Scientist: The target is a TF-B3 domain-containing protein from Malpighiales: MEMFNKELKYTDIQFQFSFPSRSLQYLDFAGEFFVDLKVKDSSGKLRVIRCRKRSNGVYNKPWLSIGWLQFVADYELRIGDRVVLLREDDHRLGSRFRVEAKRKIILFGEEVWGDVPRAN

The starting minibinder is: NKLREEYLETMRKYFRQILKIAGGDGIDDEDDVDNLVNFILYEPFESEEAAENTFFRKKGMDKQSKKRQKEFKKVFQKVLKAKREYLEEEAKQ

Predicted structure:
């Protein structure tokens, strides 16, 4: 299932990734203030990307920290690219995550979203 | 807890000013402010000078006027002060 599809802003690719608040429902922090997501990218590489939230309950707006900027670098993501995070559940293996990057291209005069190939 | 929230909001306030000074490629919002706050708090900088230099370069300030560069550095010192206060309060926990 798709957790989110978000267009990247400058600060997402240069600083930290602001995690969509609605997508928090798909994560289980198990009483901690972070969860390490085992994410398979489109090249088949397994990555660990940490999702954090603040210790106080006033803000439930998480962000991606450890592993995020390396993913940006490996795909040379840029402003306007989209990142799609998906969760796949398995009764034996638990939740598995997949990440995809999309880029707008012009095909026959129309804008379409194509896959971003790994650059590094 | 409540003092930590005040220091976070102070950092947000000054990062909104930083975003205005630097100018962006588009419309900045609170997600952009949060990204800057989270970066300064959780990136392991070697020093406050290193943090300032990193933000200065990432925001393209080297290509801005000397007036904007000075303004950026002045406001960034206020962010660093709020960060120190936040960390001191956190350490009391």
């Amino acid at each position: 299932m798709e957790m989110f599809n978000k267009e990247l802003k400058y600060t997402d690719i240069q600083f930290q990734f602001s995690f969509p608040s609605r997508s928090l429902q798909y994560l289980d922090f198990a009483g901690e203030f972070f969860v390490d997501l085992k994410v398979k990218d489109s090249s088949g590489k397994l990555r660990v990307i940490r999702c954090r939230k603040r210790s106080n309950g006033v803000y439930n707006k998480p962000w991606l920290s450890i592993g995020w900027l390396q993913f940006v670098a490996d795909y040379e993501l840029r402003i306007g690219d989209r990142v799609v995070l998906l969760r796949e559940d398995d009764h034996r293996l638990g939740s598995r995550f997949r990440v995809e990057a999309k880029r707008k291209i012009i095909l026959f005069g129309e804008e379409v979203w194509g896959d971003v190939p790994r650059a590094n | 807890n409540k003092l930590r929230e005040e220091y976070l909001e102070t950092m947000r306030k000054y990062f909104r000013q930083i975003l205005k000074i630097a100018g962006g490629d588009g419309i900045d919002d609170e997600d952009d402010v949060d990204n800057l706050v989270n970066f300064i708090l959780y990136e392991p900088f070697e020093s406050e000078e290193a943090a300032e230099n990193t933000f200065f370069r990432k925001k393209g300030m080297d290509k801005q006027s000397k007036k904007r560069q000075k303004e950026f550095k002045k406001v960034f010192q206020k962010v660093l002060k709020a960060k120190r206060e936040y960390l001191e309060e956190e350490a009391k926990q």

All structures and binding outcomes here are computed by a model, not measured.

What does the binder mutation L41D do?

Colleague: It is predicted to be helpful. L41, in helix 2, only grazes the target's R54, whereas aspartate forms a salt bridge with it. That pairing probably explains the gain, although the binder's R4 now lies near the same positive charge. This candidate becomes the reference, the design on which the next is built and judged.

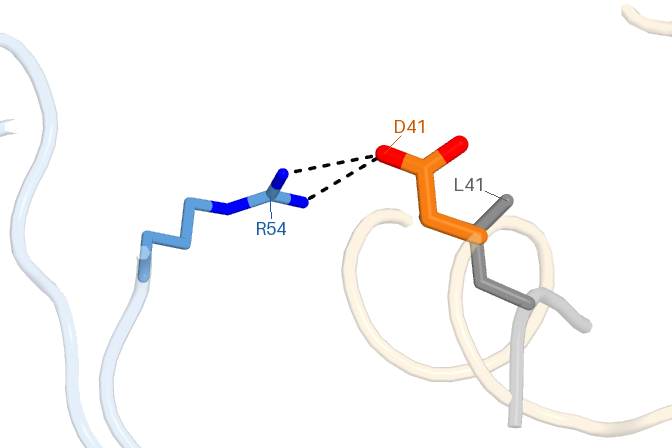
L41D beside target R54, with the old side chain gray, the new one orange and the target blue. The close-ups each come from a single predicted structure, whose polar contacts are dashed; a bond that most other predictions lack is treated as absent in the text.

Scientist: What about N38D and F39Y together?

Colleague: That candidate is far less likely to bind, by the model. In helix 2, N38 hydrogen-bonds to target R54 and the K61 backbone and rests against W63, while the binder's F39 lies against target F15 and Q16. The variant cannot be placed reliably, and neither mutation can be blamed alone. Both are dropped.

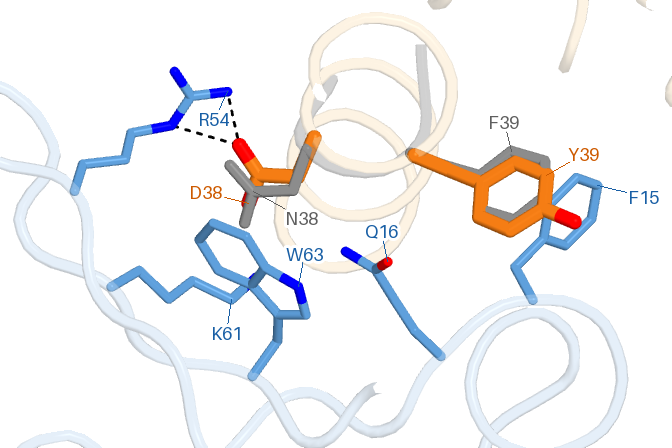
N38D and F39Y with target F15, Q16, R54, K61 and W63.

Scientist: And N35Y with K58W?

Colleague: The pair is predicted to be very damaging. N35, in helix 2, hydrogen-bonds to target T11 and D12 and the backbone of Q16 and S18. The binder's K58, in helix 3, bonds to target Y10 and Q14 and leans on F15. With bulky aromatics at both positions, no dependable binding arrangement emerges.

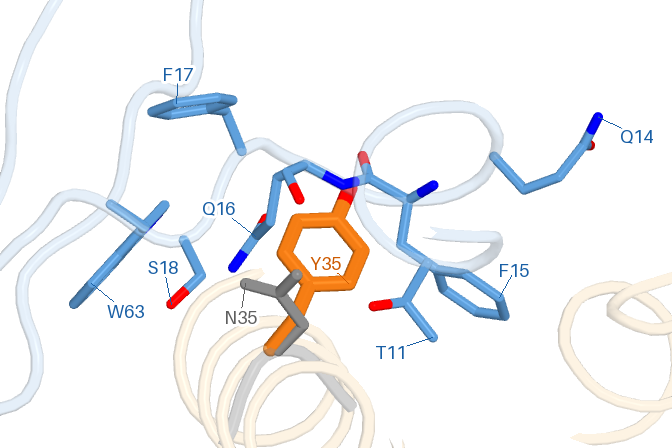
N35Y, with the variant laid onto the reference's pose, near target T11, F15, Q16 and S18.

Scientist: How does N35Y fare alone?

Colleague: Predicted affinity is again much lower, so this mutation suffices without K58W. The binder's placement is uncertain, but a tyrosine ring plausibly cannot fit where the small amide makes its hydrogen bonds. The reference keeps N35.

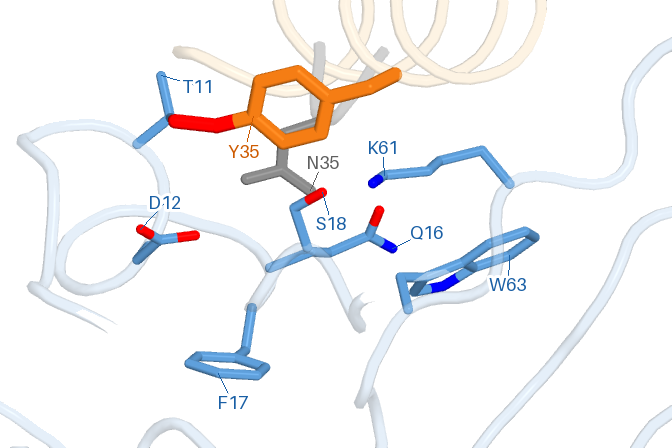
N35Y among target T11, D12, Q16 and S18.

Scientist: What happens with R4E, in helix 1?

Colleague: The modelled interface improves greatly. The binder's R4 sat close to the target's R54, positive against positive. Glutamate removes that pairing and settles against target N56 with a hydrogen bond. Relief of repulsion and the new contact may both contribute, outweighing a lost bond from binder R12 to target Y59. R4E joins L41D in the reference.

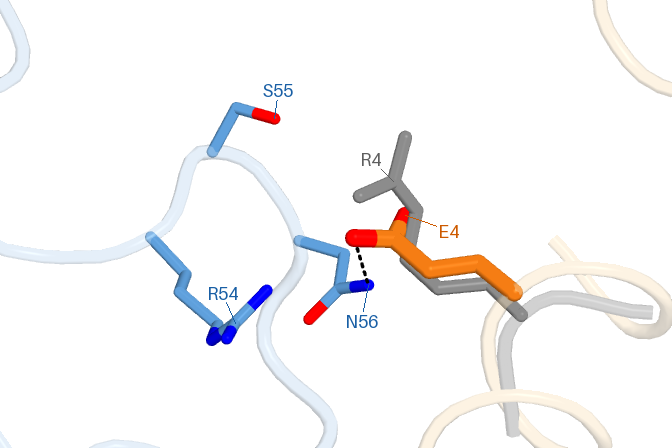
R4E with target R54, S55 and N56.

Scientist: What does the model make of N35K?

Colleague: It is predicted to be very harmful. Lysine forms a salt bridge with target D12 and hydrogen-bonds to T11 and S18, but loses asparagine's backbone-mediated bonds with Q16. It also brings a positive charge near the target's K6 and K9. The salt bridge apparently cannot repay those costs.

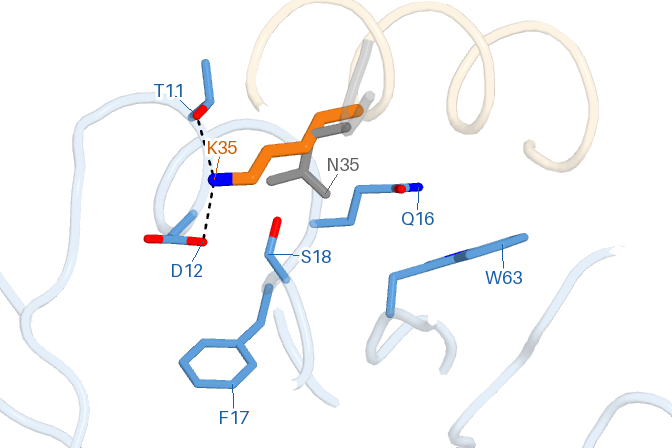
N35K among target T11, D12, Q16 and S18.

Scientist: And D28T, in the loop before helix 2?

Colleague: Predicted affinity is essentially unchanged. Neither aspartate nor threonine keeps a lasting contact with the target, which fits that indifference. Some contacts shift elsewhere without net benefit, and the reference retains D28.

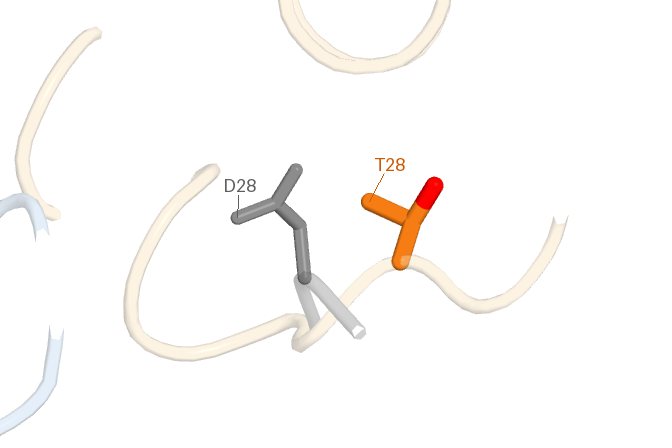
D28T, with no target residue close enough to be drawn.

Scientist: How about N35E?

Colleague: By the model, this candidate is far less likely to bind, and it has no trustworthy bound structure. Glutamate is longer than asparagine, its side chain cannot donate hydrogen bonds, and it would put a negative charge near target D12. Any of these could disturb the fit against target T11 and Q16.

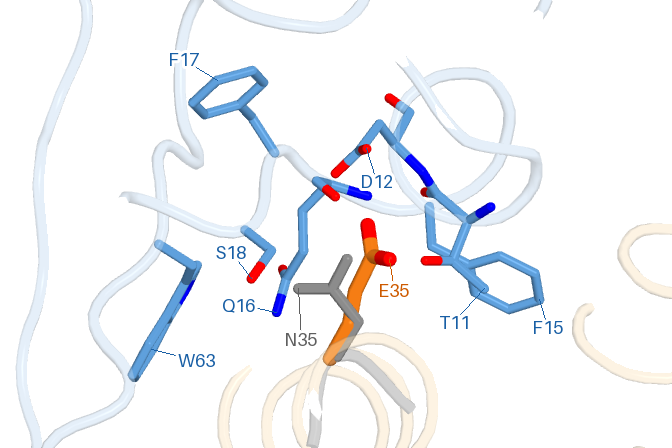
N35E, laid onto the reference's pose, near target T11, D12, Q16 and S18.

Scientist: What comes of V37E, also in helix 2?

Colleague: Predicted affinity is much lower. Valine only brushes the target's R54, and the glutamate variant cannot be positioned with confidence, so the contacts don't explain the drop. A nearby arginine is evidently no guarantee that an acid will help.

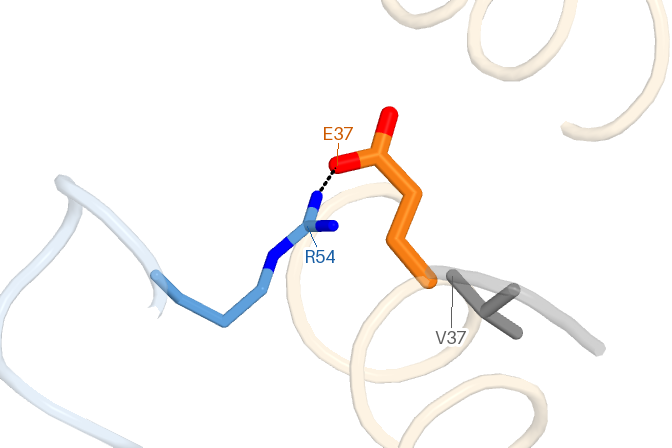
V37E beside target R54.

Scientist: Suppose L8E is combined with K58G.

Colleague: The modelled interface deteriorates sharply. In helix 1, L8 rests against target R54 and Y59; glutamate forms a salt bridge with R54 and bonds to the backbone of target V58 and Y59. Glycine at binder position 58 keeps the backbone bond to target Y10 but gives up Q14 and F15. The added polar contacts do not make a better design here, and both mutations are dropped.

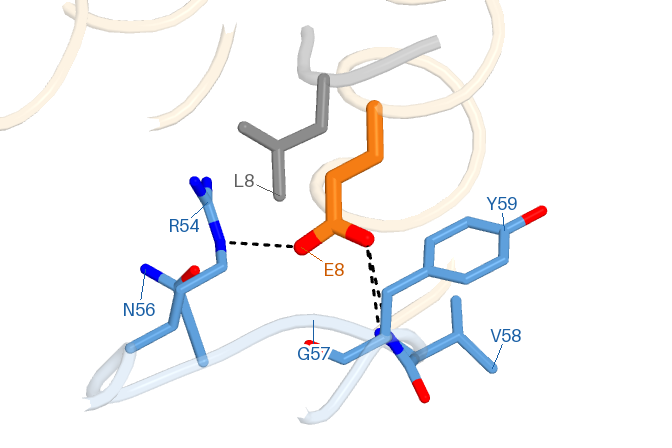
L8E with target R54, N56, G57, V58 and Y59.

Scientist: And K58G by itself?

Colleague: It is predicted to be harmful, though less so than the pair. The bond to the target's Q14 backbone and the contact with F15 again disappear, and glycine may also loosen helix 3. The comparison suggests that L8E adds its own cost, at least alongside K58G.

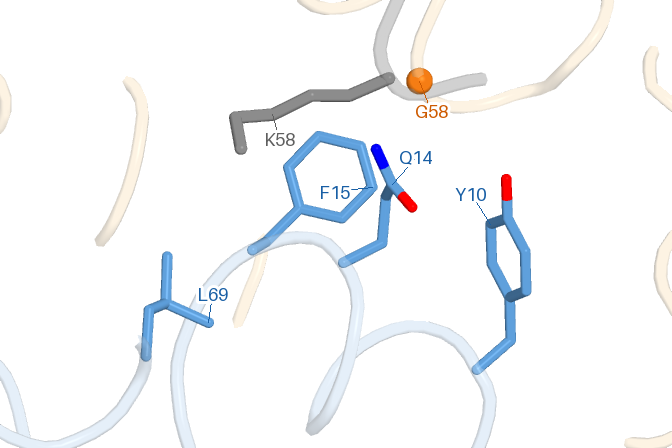
K58G with target Y10, Q14, F15 and L69.

Scientist: What does N38D do on its own?

Colleague: It is predicted to be tolerated, with no real change. Aspartate stays against target W63, exchanges hydrogen bonds to R54 and the K61 backbone for salt bridges to both residues, and bonds to Y59. Meanwhile, the binder's D31 loses its salt bridge to target K61, so gains and losses may cancel. The reference keeps N38.

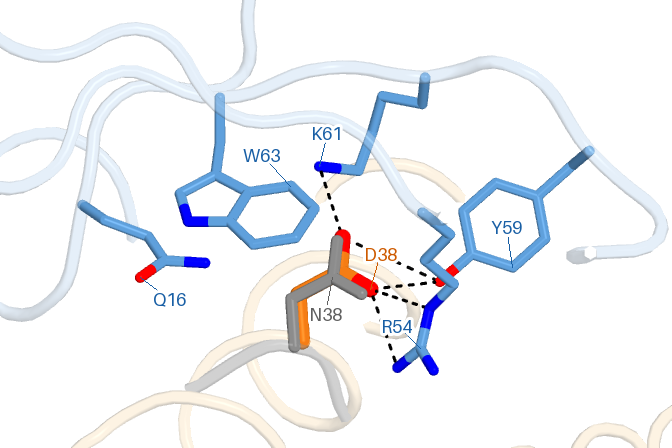
N38D with target Q16, R54, Y59, K61 and W63.

Scientist: How do D31H and V37F fare together?

Colleague: They are predicted to be strongly damaging. Early in helix 2, histidine gives up D31's salt bridge with target K61 to lie against K6, K9, D12 and S18, hydrogen-bonding to D12. Phenylalanine reaches target R54 and Y59, where valine made hardly any contact. The binder's N35 also loses part of its hold on target Q16. That or the missing salt bridge could matter, but the mutations' effects cannot be separated.

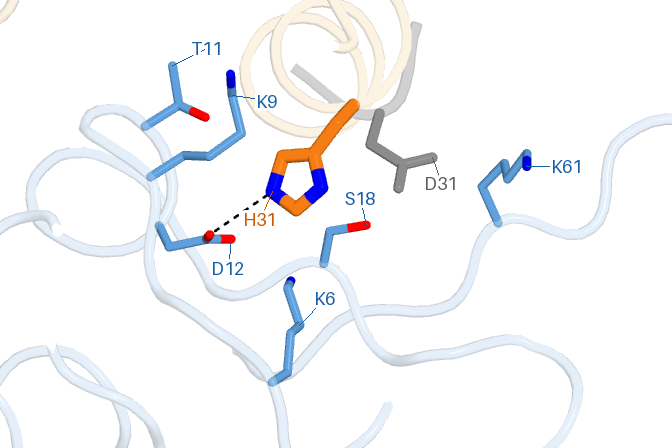
D31H among target K6, K9, D12, S18 and K61.

Scientist: What about F39Y with K59L?

Colleague: This candidate is more likely to bind, by the model, and becomes the reference. Tyrosine lies against target F15 and Q16 as phenylalanine did, and leucine, in helix 3, meets target Y10 and F15 as lysine did. With the same partners, the contacts offer little explanation. Leucine may suit that aromatic patch better, but neither mutation can take the credit alone. Tyrosine is at least acceptable here, despite its earlier result with N38D.

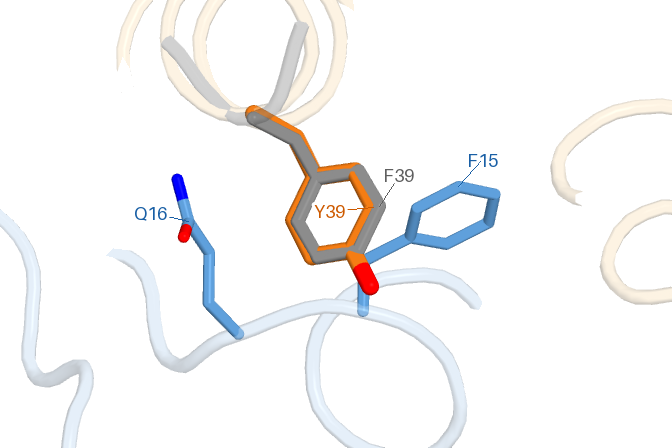
F39Y with target F15 and Q16.

Scientist: And G24L, in the loop after helix 1?

Colleague: It is predicted to be harmless, but brings no advantage and is not kept. Glycine has no persistent partner, while leucine reaches target Y10. The binder's L59 loses its own contact with that ring, so one leucine may simply stand in for another.

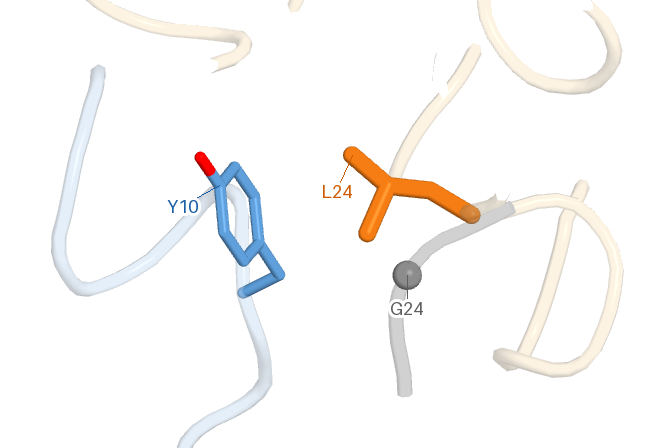
G24L beside target Y10.

Scientist: What happens when N35Y accompanies Y39V?

Colleague: Predicted affinity is far lower, with no reliable placement of the binder. Tyrosine removes the amide that bonds to target T11, D12 and Q16, and valine offers less surface to F15 and Q16. N35Y was already very damaging alone, so this says little about valine.

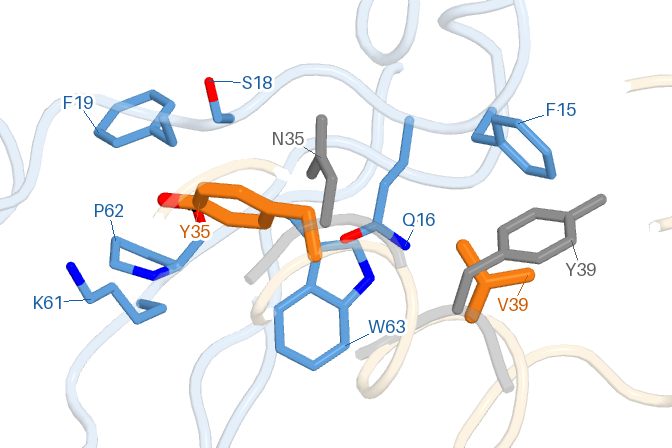
N35Y and Y39V near target F15, Q16, S18 and W63.

Scientist: How about Y39L with F55V?

Colleague: The modelled interface deteriorates. Leucine preserves tyrosine's contacts with target F15 and Q16, but in helix 3 valine scarcely reaches F15, which the binder's F55 rested against. Thinner coverage of that target ring is a plausible cause, though neither mutation is isolated.

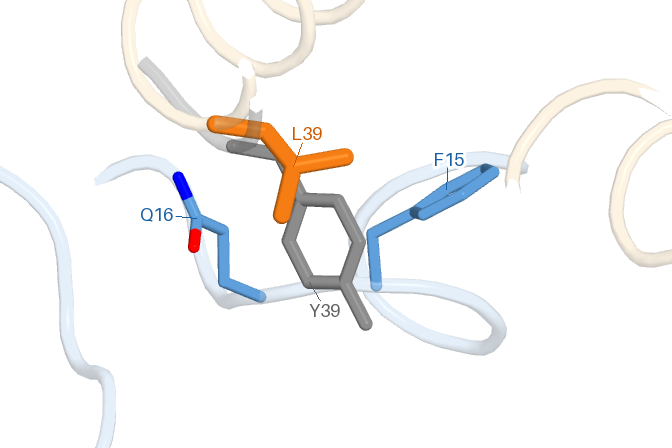
Y39L with target F15 and Q16.

Scientist: What does L8S do?

Colleague: It is predicted to be tolerated, about level with the reference, which keeps L8. Serine still touches target Y59, suggesting that this contact doesn't require a large hydrophobic side chain. The binder's E4 also loses its hydrogen bond to target N56, amid other shifts, without evident cost.

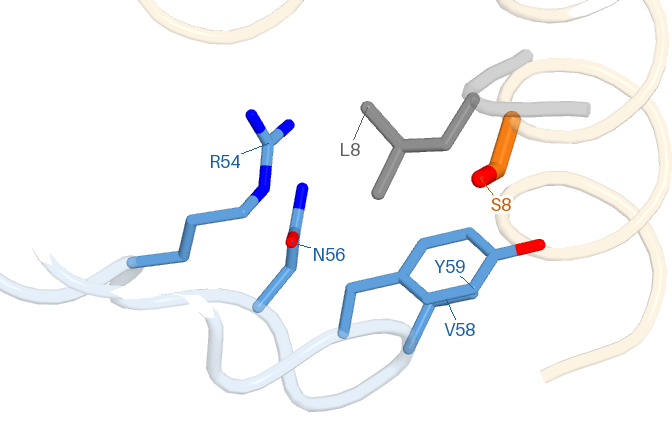
L8S with target R54, N56, V58 and Y59.

Scientist: And E4Q with N35Q?

Colleague: By the model, that candidate is less likely to bind. The binder's Q4 only skims target N56, losing glutamate's hydrogen bond. Its Q35 bonds to the backbone of target Q16 and F17 but no longer to T11 or D12. An extra methylene may put the amide out of register, although either mutation could account for the decline.

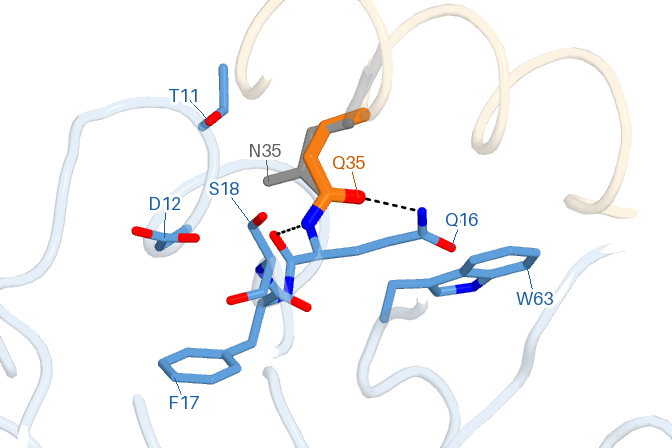
N35Q among target T11, D12, Q16, F17 and S18.

Scientist: Which design ranks best overall?

Colleague: The one carrying R4E, F39Y, L41D and K59L. Its predicted affinity is far higher than the starting design's, and its interface is modelled with confidence. Its sequence is: NKLEEEYLETMRKYFRQILKIAGGDGIDDEDDVDNLVNYIDYEPFESEEAAENTFFRKLGMDKQSKKRQKEFKKVFQKVLKAKREYLEEEAKQ

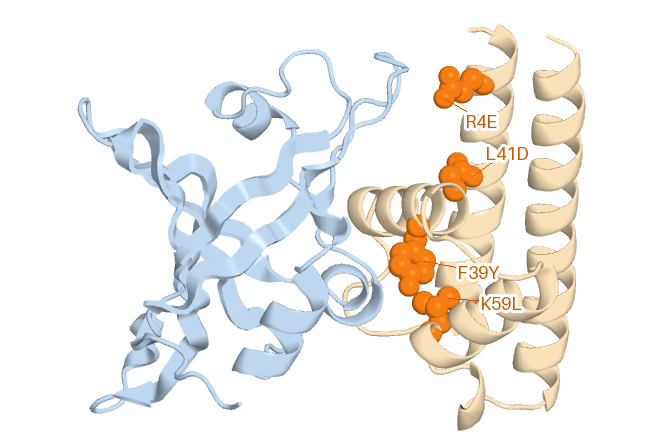
The final complex, with the target pale blue, the binder pale orange and side chains that differ from the start as orange spheres.

Scientist: So what does this target want from a binder?

Colleague: The predictions favor an interface centred on helix 2, with asparagine at position 35 bonding to target T11, D12 and Q16. Around target R54 and N56, they favor acids at binder positions 41 and 4. Nearby, the binder's N38 and Y42 rest against target W63, and its D31 pairs with target K61.

They also favor substantial side chains around the target's F15 and Y10, supplied by aromatics at binder positions 39 and 55, lysine at 58 and leucine at 59. There is some latitude in the binder's loop at 24 and 28, and for serine at 8 or aspartate at 38 as single mutations.

They argue against replacing the binder's N35, placing positive charge beside target R54, or trimming the side chains around target F15. Acids need careful placement, too: glutamate at binder position 37 is predicted to be very harmful, and an extra salt bridge need not raise predicted affinity when existing contacts are lost with it.